Designing a nanobody against an SSI family serine proteinase inhibitor from Allokutzneria

The target: MLRNRLPGLVLTVGAVVFSLTPTPAVAETATGAPSVLALSVADEREGTPARRVTLTCDPTGGNHPFAGPACLQLAKVEGNFTRLNVGLDPHCTKEYAPRTVTAHGFWRGTRITHRATYANGCLAEARTDAVFRF

The starting nanobody, numbered sequentially along its chain: QVQLVESGGGLVQAGGSLRLSCAASGSIANILMMGWYRQAPGKQRELVAVIMQDQEPFYADSVEGRSTISSDNAKNTVYLQLSSLKPEDTAVYYCNAFVRSARTERDYYSYWGQGTQVTVSS

The predicted pose of the binder on its target:
Amino acid sequence: MLRNRLPGLVLTVGAVVFSLTPTPAVAETATGAPSVLALSVADEREGTPARRVTLTCDPTGGNHPFAGPACLQLAKVEGNFTRLNVGLDPHCTKEYAPRTVTAHGFWRGTRITHRATYANGCLAEARTDAVFRF
Amino acid sequence: QVQLVESGGGLVQAGGSLRLSCAASGSIANILMMGWYRQAPGKQRELVAVIMQDQEPFYADSVEGRSTISSDNAKNTVYLQLSSLKPEDTAVYYCNAFVRSARTERDYYSYWGQGTQVTVSS
Repeated sequence: MLRNRLPGLVLTVGAVVFSLTPTPAVAETATGAPSVLALSVADEREGTPARRVTLTCDPTGGNHPFAGPACLQLAKVEGNFTRLNVGLDPHCTKEYAPRTVTAHGFWRGTRITHRATYANGCLAEARTDAVFRF
Repeated sequence: QVQLVESGGGLVQAGGSLRLSCAASGSIANILMMGWYRQAPGKQRELVAVIMQDQEPFYADSVEGRSTISSDNAKNTVYLQLSSLKPEDTAVYYCNAFVRSARTERDYYSYWGQGTQVTVSS
């Protein structure tokens, strides 16, 4: 009778491992800079107050009604408002009803100060796509 | 080098109030914009409030009427007062600022704080 099989060695498995998970670090570089832009639109013929919104990008937000499209359109021109739809040939009337747009703030760490006046709203919307559509 | 440090977070009952602070330190010539963002579990970081030179303060719709952003320029500090707190305000709150260095740099750089936890219990 061979009874000298050793029972399996008792593993002392009592280690409760408390893992300390580090909190994710907040981005601290200029490459992680948000975009925050104060935008305005004024129809000068109307004598009405300028319409104003705040647009954020990276992350997308603010109270801009078309924030997503506006952020994408600005990204295509690297935040250079003067390059928005510059090659477009819009079919607009020649009515003179000037619309003035402004932008102030930051695009991905670059300070923005922009002002432009278009001969009418059709041109303004065609040249600026969603960015000043509010 | 510029550093942002948030404080004033914690656990609070629904309907309560908190005042968050963000102090900027280091070689600072000017701070053009400071703001507060928040990130709730499973959500993207979102803007809460921002104060920018020569502009009216902006508030996200979710906190408008329940929050006030203000600054103390002598201390390079921005505050966010939150009142009538709700469980959905539970998030990590981050300070962001655009700062021009006092050195020879001419551009603004963006800085983030480490975040402060706000937890609102029912």

Every structure and outcome here comes from computation rather than measurement.

We begin with two binder mutations, L to R at position 32 in CDR1 and Y to F at position 108 in CDR3. The pair is predicted to reduce affinity. In the parent, our best design so far, L32 rests against target F106 and R111, and Y108 against target F106. The variant has no reliable pose. Arginine might repel R111, but we cannot separate the two mutations.

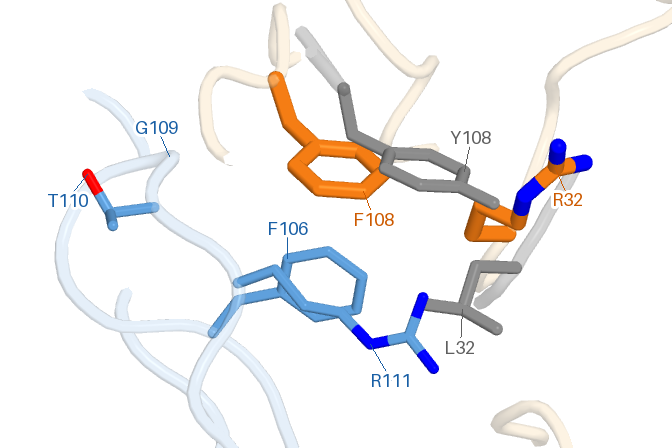
L to R at 32 and Y to F at 108 near target F106 and R111, with old side chains gray, new ones orange and target residues blue. Throughout, dashed lines are the polar contacts of just the one model drawn; only those that persist from model to model count as bonds in the text.

Next is F to L at position 58, in CDR2. Predicted binding goes down sharply. The parent's ring lies against target T54, G62 and N63, and with leucine the model finds no convincing arrangement. Glycine leaves backbone exposed, which a flat ring may cover better than a branched side chain.

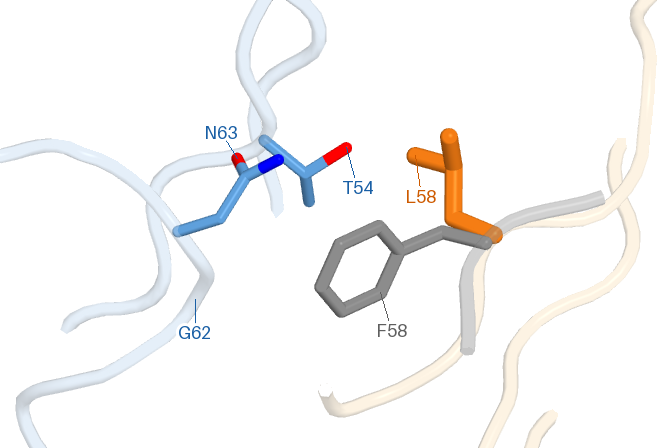
F to L at 58, overlaid on the parent's pose, with target T54, G62 and N63.

Now we pair M to L at position 33, in CDR1, with F to L at position 58. The modelled interface becomes much weaker. The parent's M33 touches target V36 and F106, but the variant's placement is uncertain. Since the mutation at 58 does comparable harm alone, we learn little about 33.

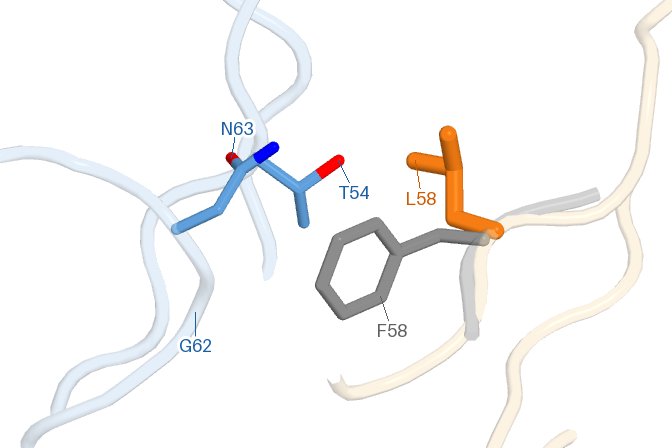
F to L at 58 in the double mutant, overlaid on the parent's pose, with target T54, G62 and N63.

Take L to E at position 32. This leaves predicted affinity about where it was. Glutamate trades leucine's packing on target F106 and R111 for a salt bridge with R111, while the pose shifts and binder N96 leaves target P34. The gains and losses may cancel, and we keep the parent.

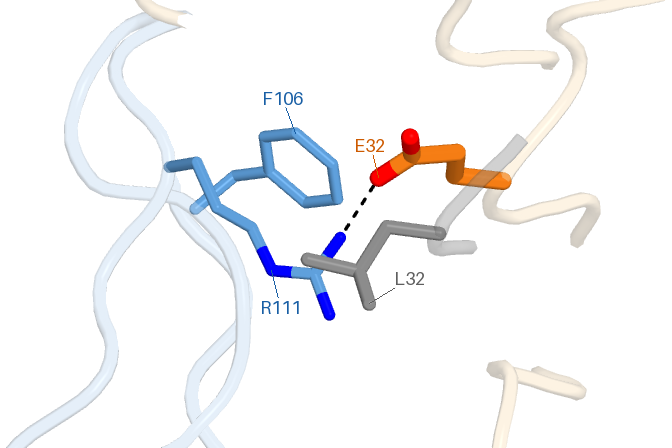
L to E at 32, with target F106 and R111.

The next design combines F to W at position 58 with Y to A at position 108. It performs worse than the parent in the prediction. With no dependable pose, we can only suggest that tryptophan crowds target T54, G62 and N63, or that alanine gives up tyrosine's packing on target F106.

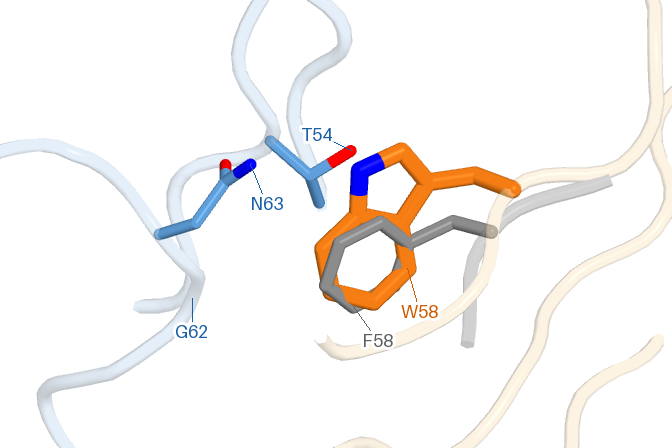
F to W at 58, with target T54, G62 and N63.

What about Y to F at position 108 alone? This variant should bind much less tightly than the parent. Only a hydroxyl goes, yet the pose becomes uncertain, and tyrosine's packing on target F106 doesn't explain why. It also means we cannot blame arginine for the first design's result.

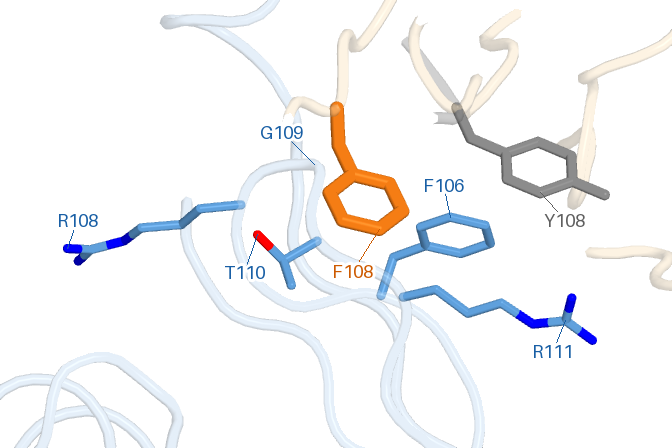
Y to F at 108, overlaid on the parent's pose, with target F106, G109 and R111.

We turn to Y to L at position 108. The prediction marks it as affinity-reducing. Leucine offers a smaller hydrophobic surface to target F106, and no trustworthy pose emerges. It does less harm than phenylalanine, so losing the ring cannot be the whole story.

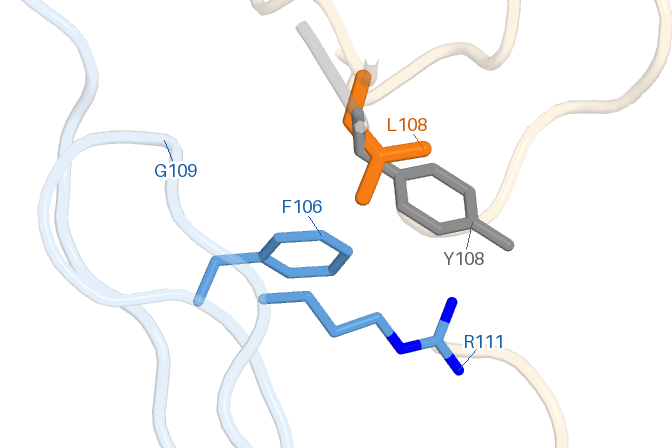
Y to L at 108, with target F106, G109 and R111.

Back in CDR2, we have Q to L at position 55. Computed binding falls steeply. Glutamine sits against target A38, which might seem to suit leucine, but the model cannot place the variant with confidence. Perhaps this site favors a polar group, though the contact itself doesn't show that.

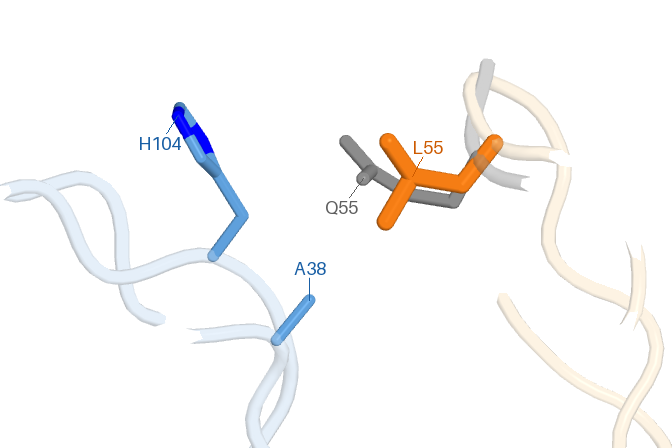
Q to L at 55, overlaid on the parent's pose, with target A38 and H104.

Now consider F to L at position 98, in CDR3. The predicted interface becomes much stronger. Phenylalanine touched target P34 and F106, whereas leucine touches F106 and G109. The nanobody shifts, bringing its Y37 onto target P59 and its V50 and M52 onto target V36. Binder L32 leaves target R111, binder L47 leaves target T56, and binder W112 loses its hydrogen bond to the target's G32 backbone. The smaller side chain plausibly lets the surfaces settle together better. This becomes the parent.

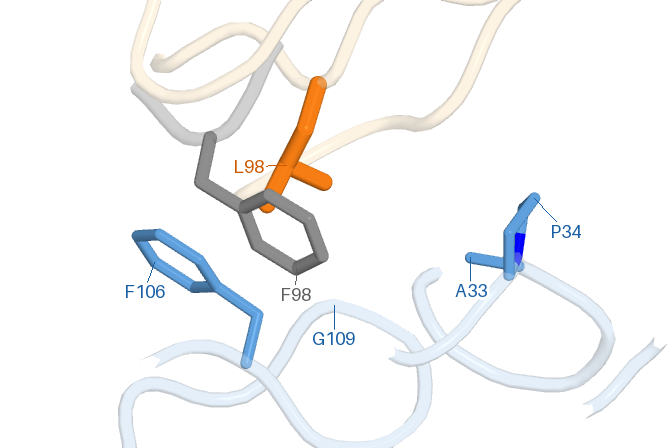
F to L at 98, with target P34, F106 and G109.

To it we add L to D at position 32 and D to H at position 107, in CDR3. Together they improve predicted affinity. Position 32 exchanges packing on target F106 for a salt bridge with R111, and 107, previously without a steady partner, grazes target G109 and T110. As the pose moves, binder R106 and Y108 form backbone-to-backbone hydrogen bonds with target R111 and G109, respectively, and Y108 packs on target F106. Binder V50 leaves target V36, and binder L98 leaves target G109. Charge pairing and backbone pairing may both help, but neither mutation is isolated. We carry both forward.

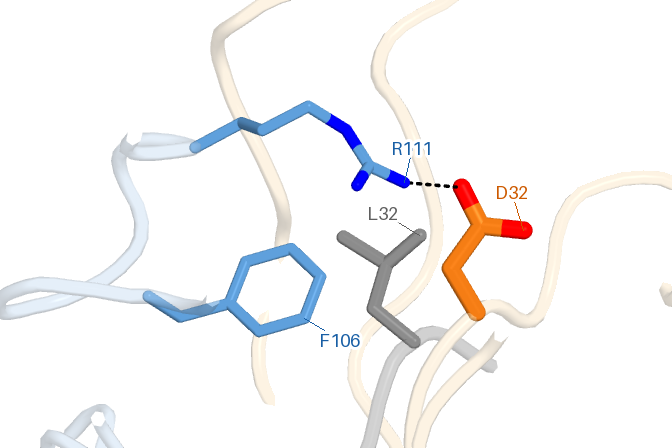
L to D at 32, with target F106 and R111.

We revisit F to L at position 58 in this parent. The variant is predicted to perform far worse. Leucine abandons target T54, G62 and N63 for A38. In the shifted pose, binder M52 loses target V36 and G105, and binder Q55 loses target A38. New contacts from binder Q44 to target P59 and binder D61 to target N63 apparently cannot compensate. The ring seems to hold CDR2 in place.

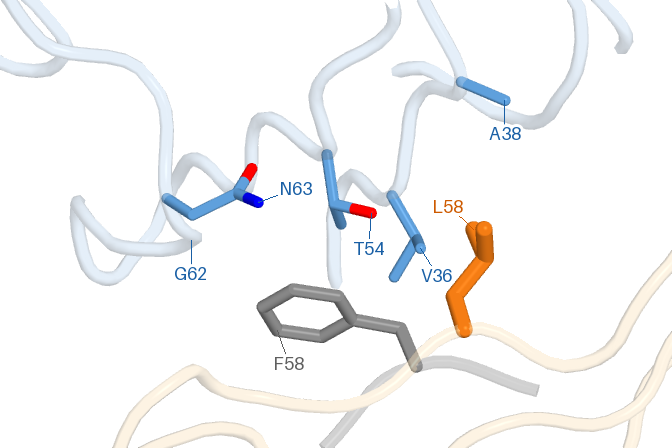
F to L at 58, with target A38, T54, G62 and N63.

Next come D to E at position 32 and Y to L at position 109, in CDR3. We expect much looser binding than the parent's. The salt bridge to target R111 survives, and binder position 109 has no steady target contact either way. The pose shifts and binder R100 moves away from target R111, which should ease repulsion. The contacts don't explain this loss.

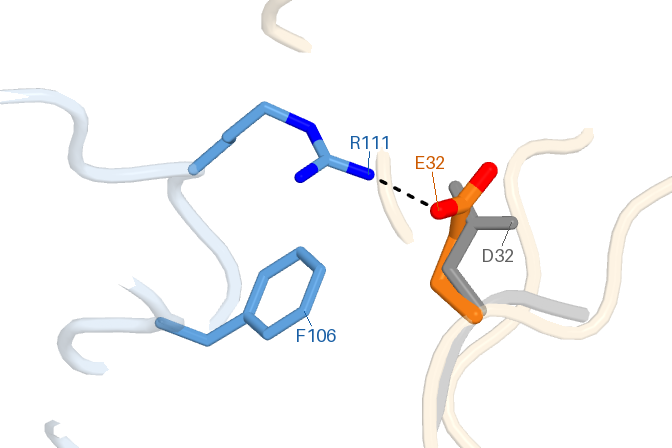
D to E at 32, with target F106 and R111.

Consider M to I at position 52, in CDR2. The prediction classes it as affinity-reducing. Methionine spans target V36, G105 and F106. Isoleucine keeps V36 and F106 but misses G105, and binder Q55 slips off target A38 as the pose shifts. A long, flexible side chain probably follows this surface better than a branched one.

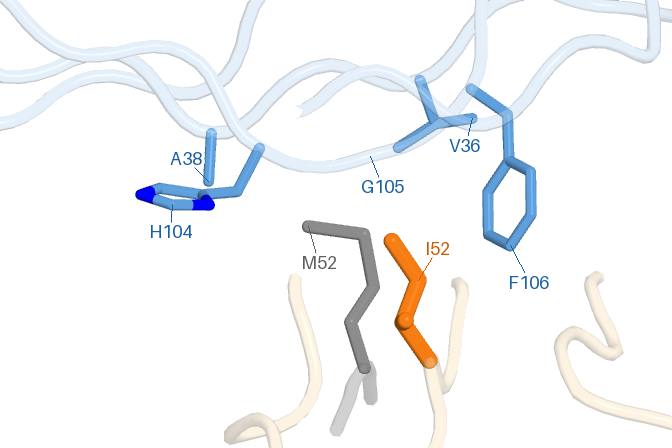
M to I at 52, with target V36, G105 and F106.

Also in CDR2 is P to K at position 57. Predicted binding drops a long way. Proline has no steady target contact, yet the lysine variant lacks a reliable pose. One possibility is that proline's rigid backbone helps position the neighboring binder F58.

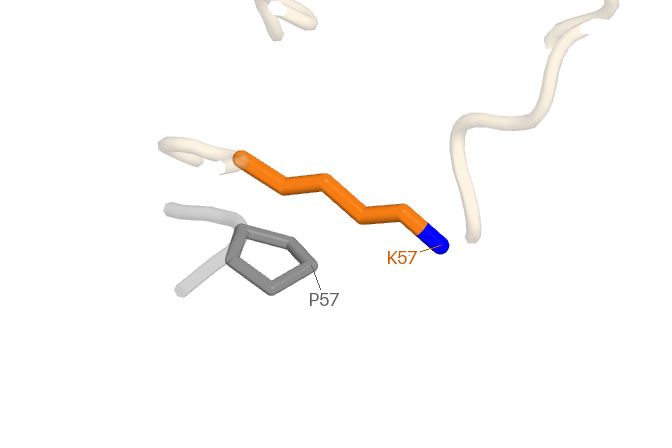
P to K at 57, with no target residue close enough to draw.

We move to E to V at position 105, in CDR3. The modelled interface is neither stronger nor weaker. The pose shifts, but both side chains only brush target R111. Glutamate's charge apparently contributes little here, and the parent stays.

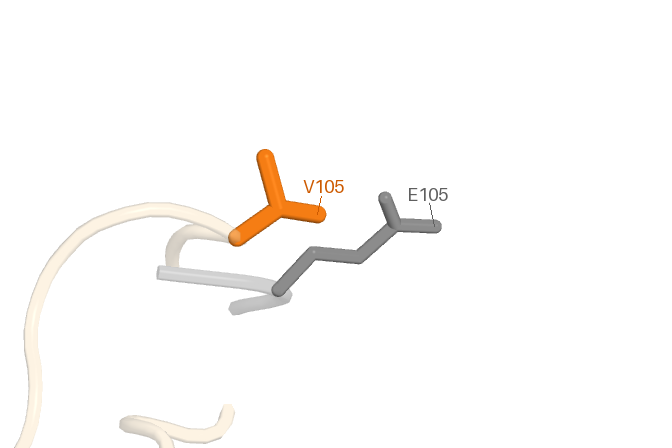
E to V at 105, with no target residue close enough to draw.

Next door in the binder is R to K at position 106. This leaves predicted affinity essentially as is. Both residues hydrogen-bond to target R111 backbone to backbone, which likely makes the side chain secondary. Binder R100 moves away from R111 without evident benefit, and we keep arginine.

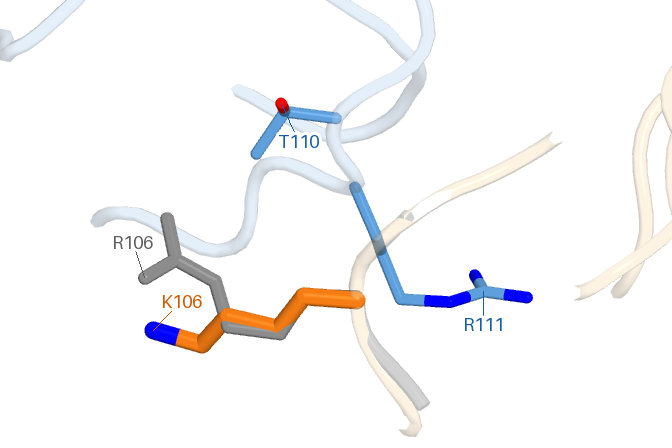
R to K at 106, with the parent overlaid on the new pose, beside target T110 and R111.

Now we combine E to S at position 105 with Y to S at position 108. The variant outperforms the parent in the prediction. Position 105 goes from brushing target R111 to a hydrogen bond with it involving backbone. Position 108 gives up packing on target F106, G109 and R111 and a hydrogen bond to R111, but keeps its backbone pairing with G109. In the adjusted pose, binder D32 meets target F106 and binder V50 regains target V36, while binder M33 leaves target F106 and binder Q55 leaves target A38. Small side chains may let the paired loop fit more closely, though neither serine earns separate credit. This becomes the parent.

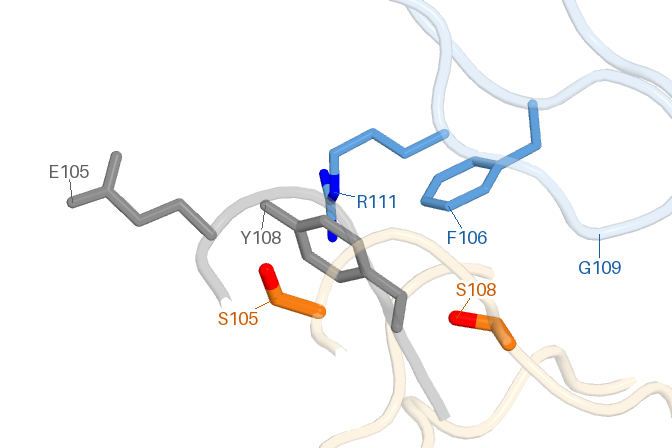
E to S at 105 and Y to S at 108, with target F106, G109 and R111.

On this background we try R to K at position 106 again. The variant should bind about as well as the parent. The backbone hydrogen bond with target R111 persists, again suggesting that either basic side chain will do. The parent stays.

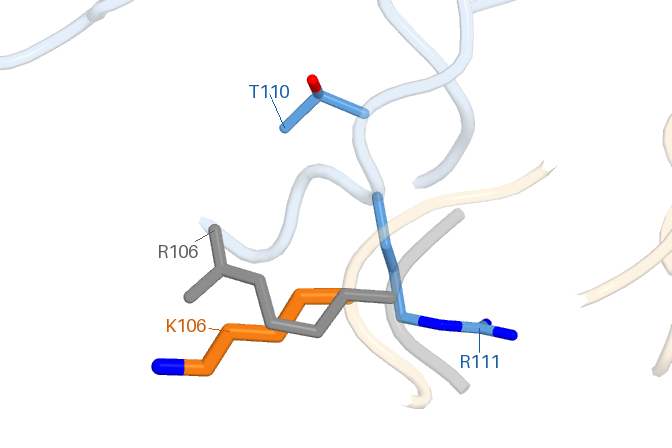
R to K at 106, with target T110 and R111.

The best design overall therefore carries D32, L98, S105, H107 and S108. It has a confidently modelled interface and is predicted to bind far better than the starting nanobody.

Its sequence: QVQLVESGGGLVQAGGSLRLSCAASGSIANIDMMGWYRQAPGKQRELVAVIMQDQEPFYADSVEGRSTISSDNAKNTVYLQLSSLKPEDTAVYYCNALVRSARTSRHSYSYWGQGTQVTVSS

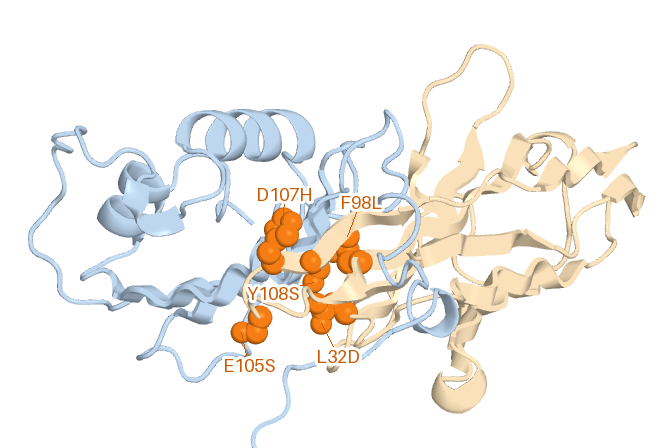
The whole final complex, with the target pale blue, the binder pale orange and side chains that differ from the start as orange spheres.

So what does this target want? The predictions favor hydrophobic cover for its V36 and F106. Binder M33, V50 and a flexible M52 cover V36, while M52 and L98 meet F106, with leucine much preferred to phenylalanine at 98. They also favor a phenylalanine at binder position 58, lying across target T54, G62 and N63. Framework residues complete the surface, with binder Y37 and W112 on target P34 and binder L47 on target T56.

Around target G109 to R111, the predictions favor polar contacts: an aspartate at binder position 32 paired with R111, and hydrogen bonds involving backbone from binder positions 105 to 108. Serines at 105 and 108 work together there, histidine at 107 meets target G109, and 106 accepts arginine or lysine.

They argue against leucine at binder position 55 or 58, isoleucine at 52, lysine in place of P57, and E32 combined with L109. Position 108 depends on context: phenylalanine and leucine fare poorly in the starting nanobody, yet serine belongs to a favored pair once the loop is hydrogen-bonded to the target's backbone.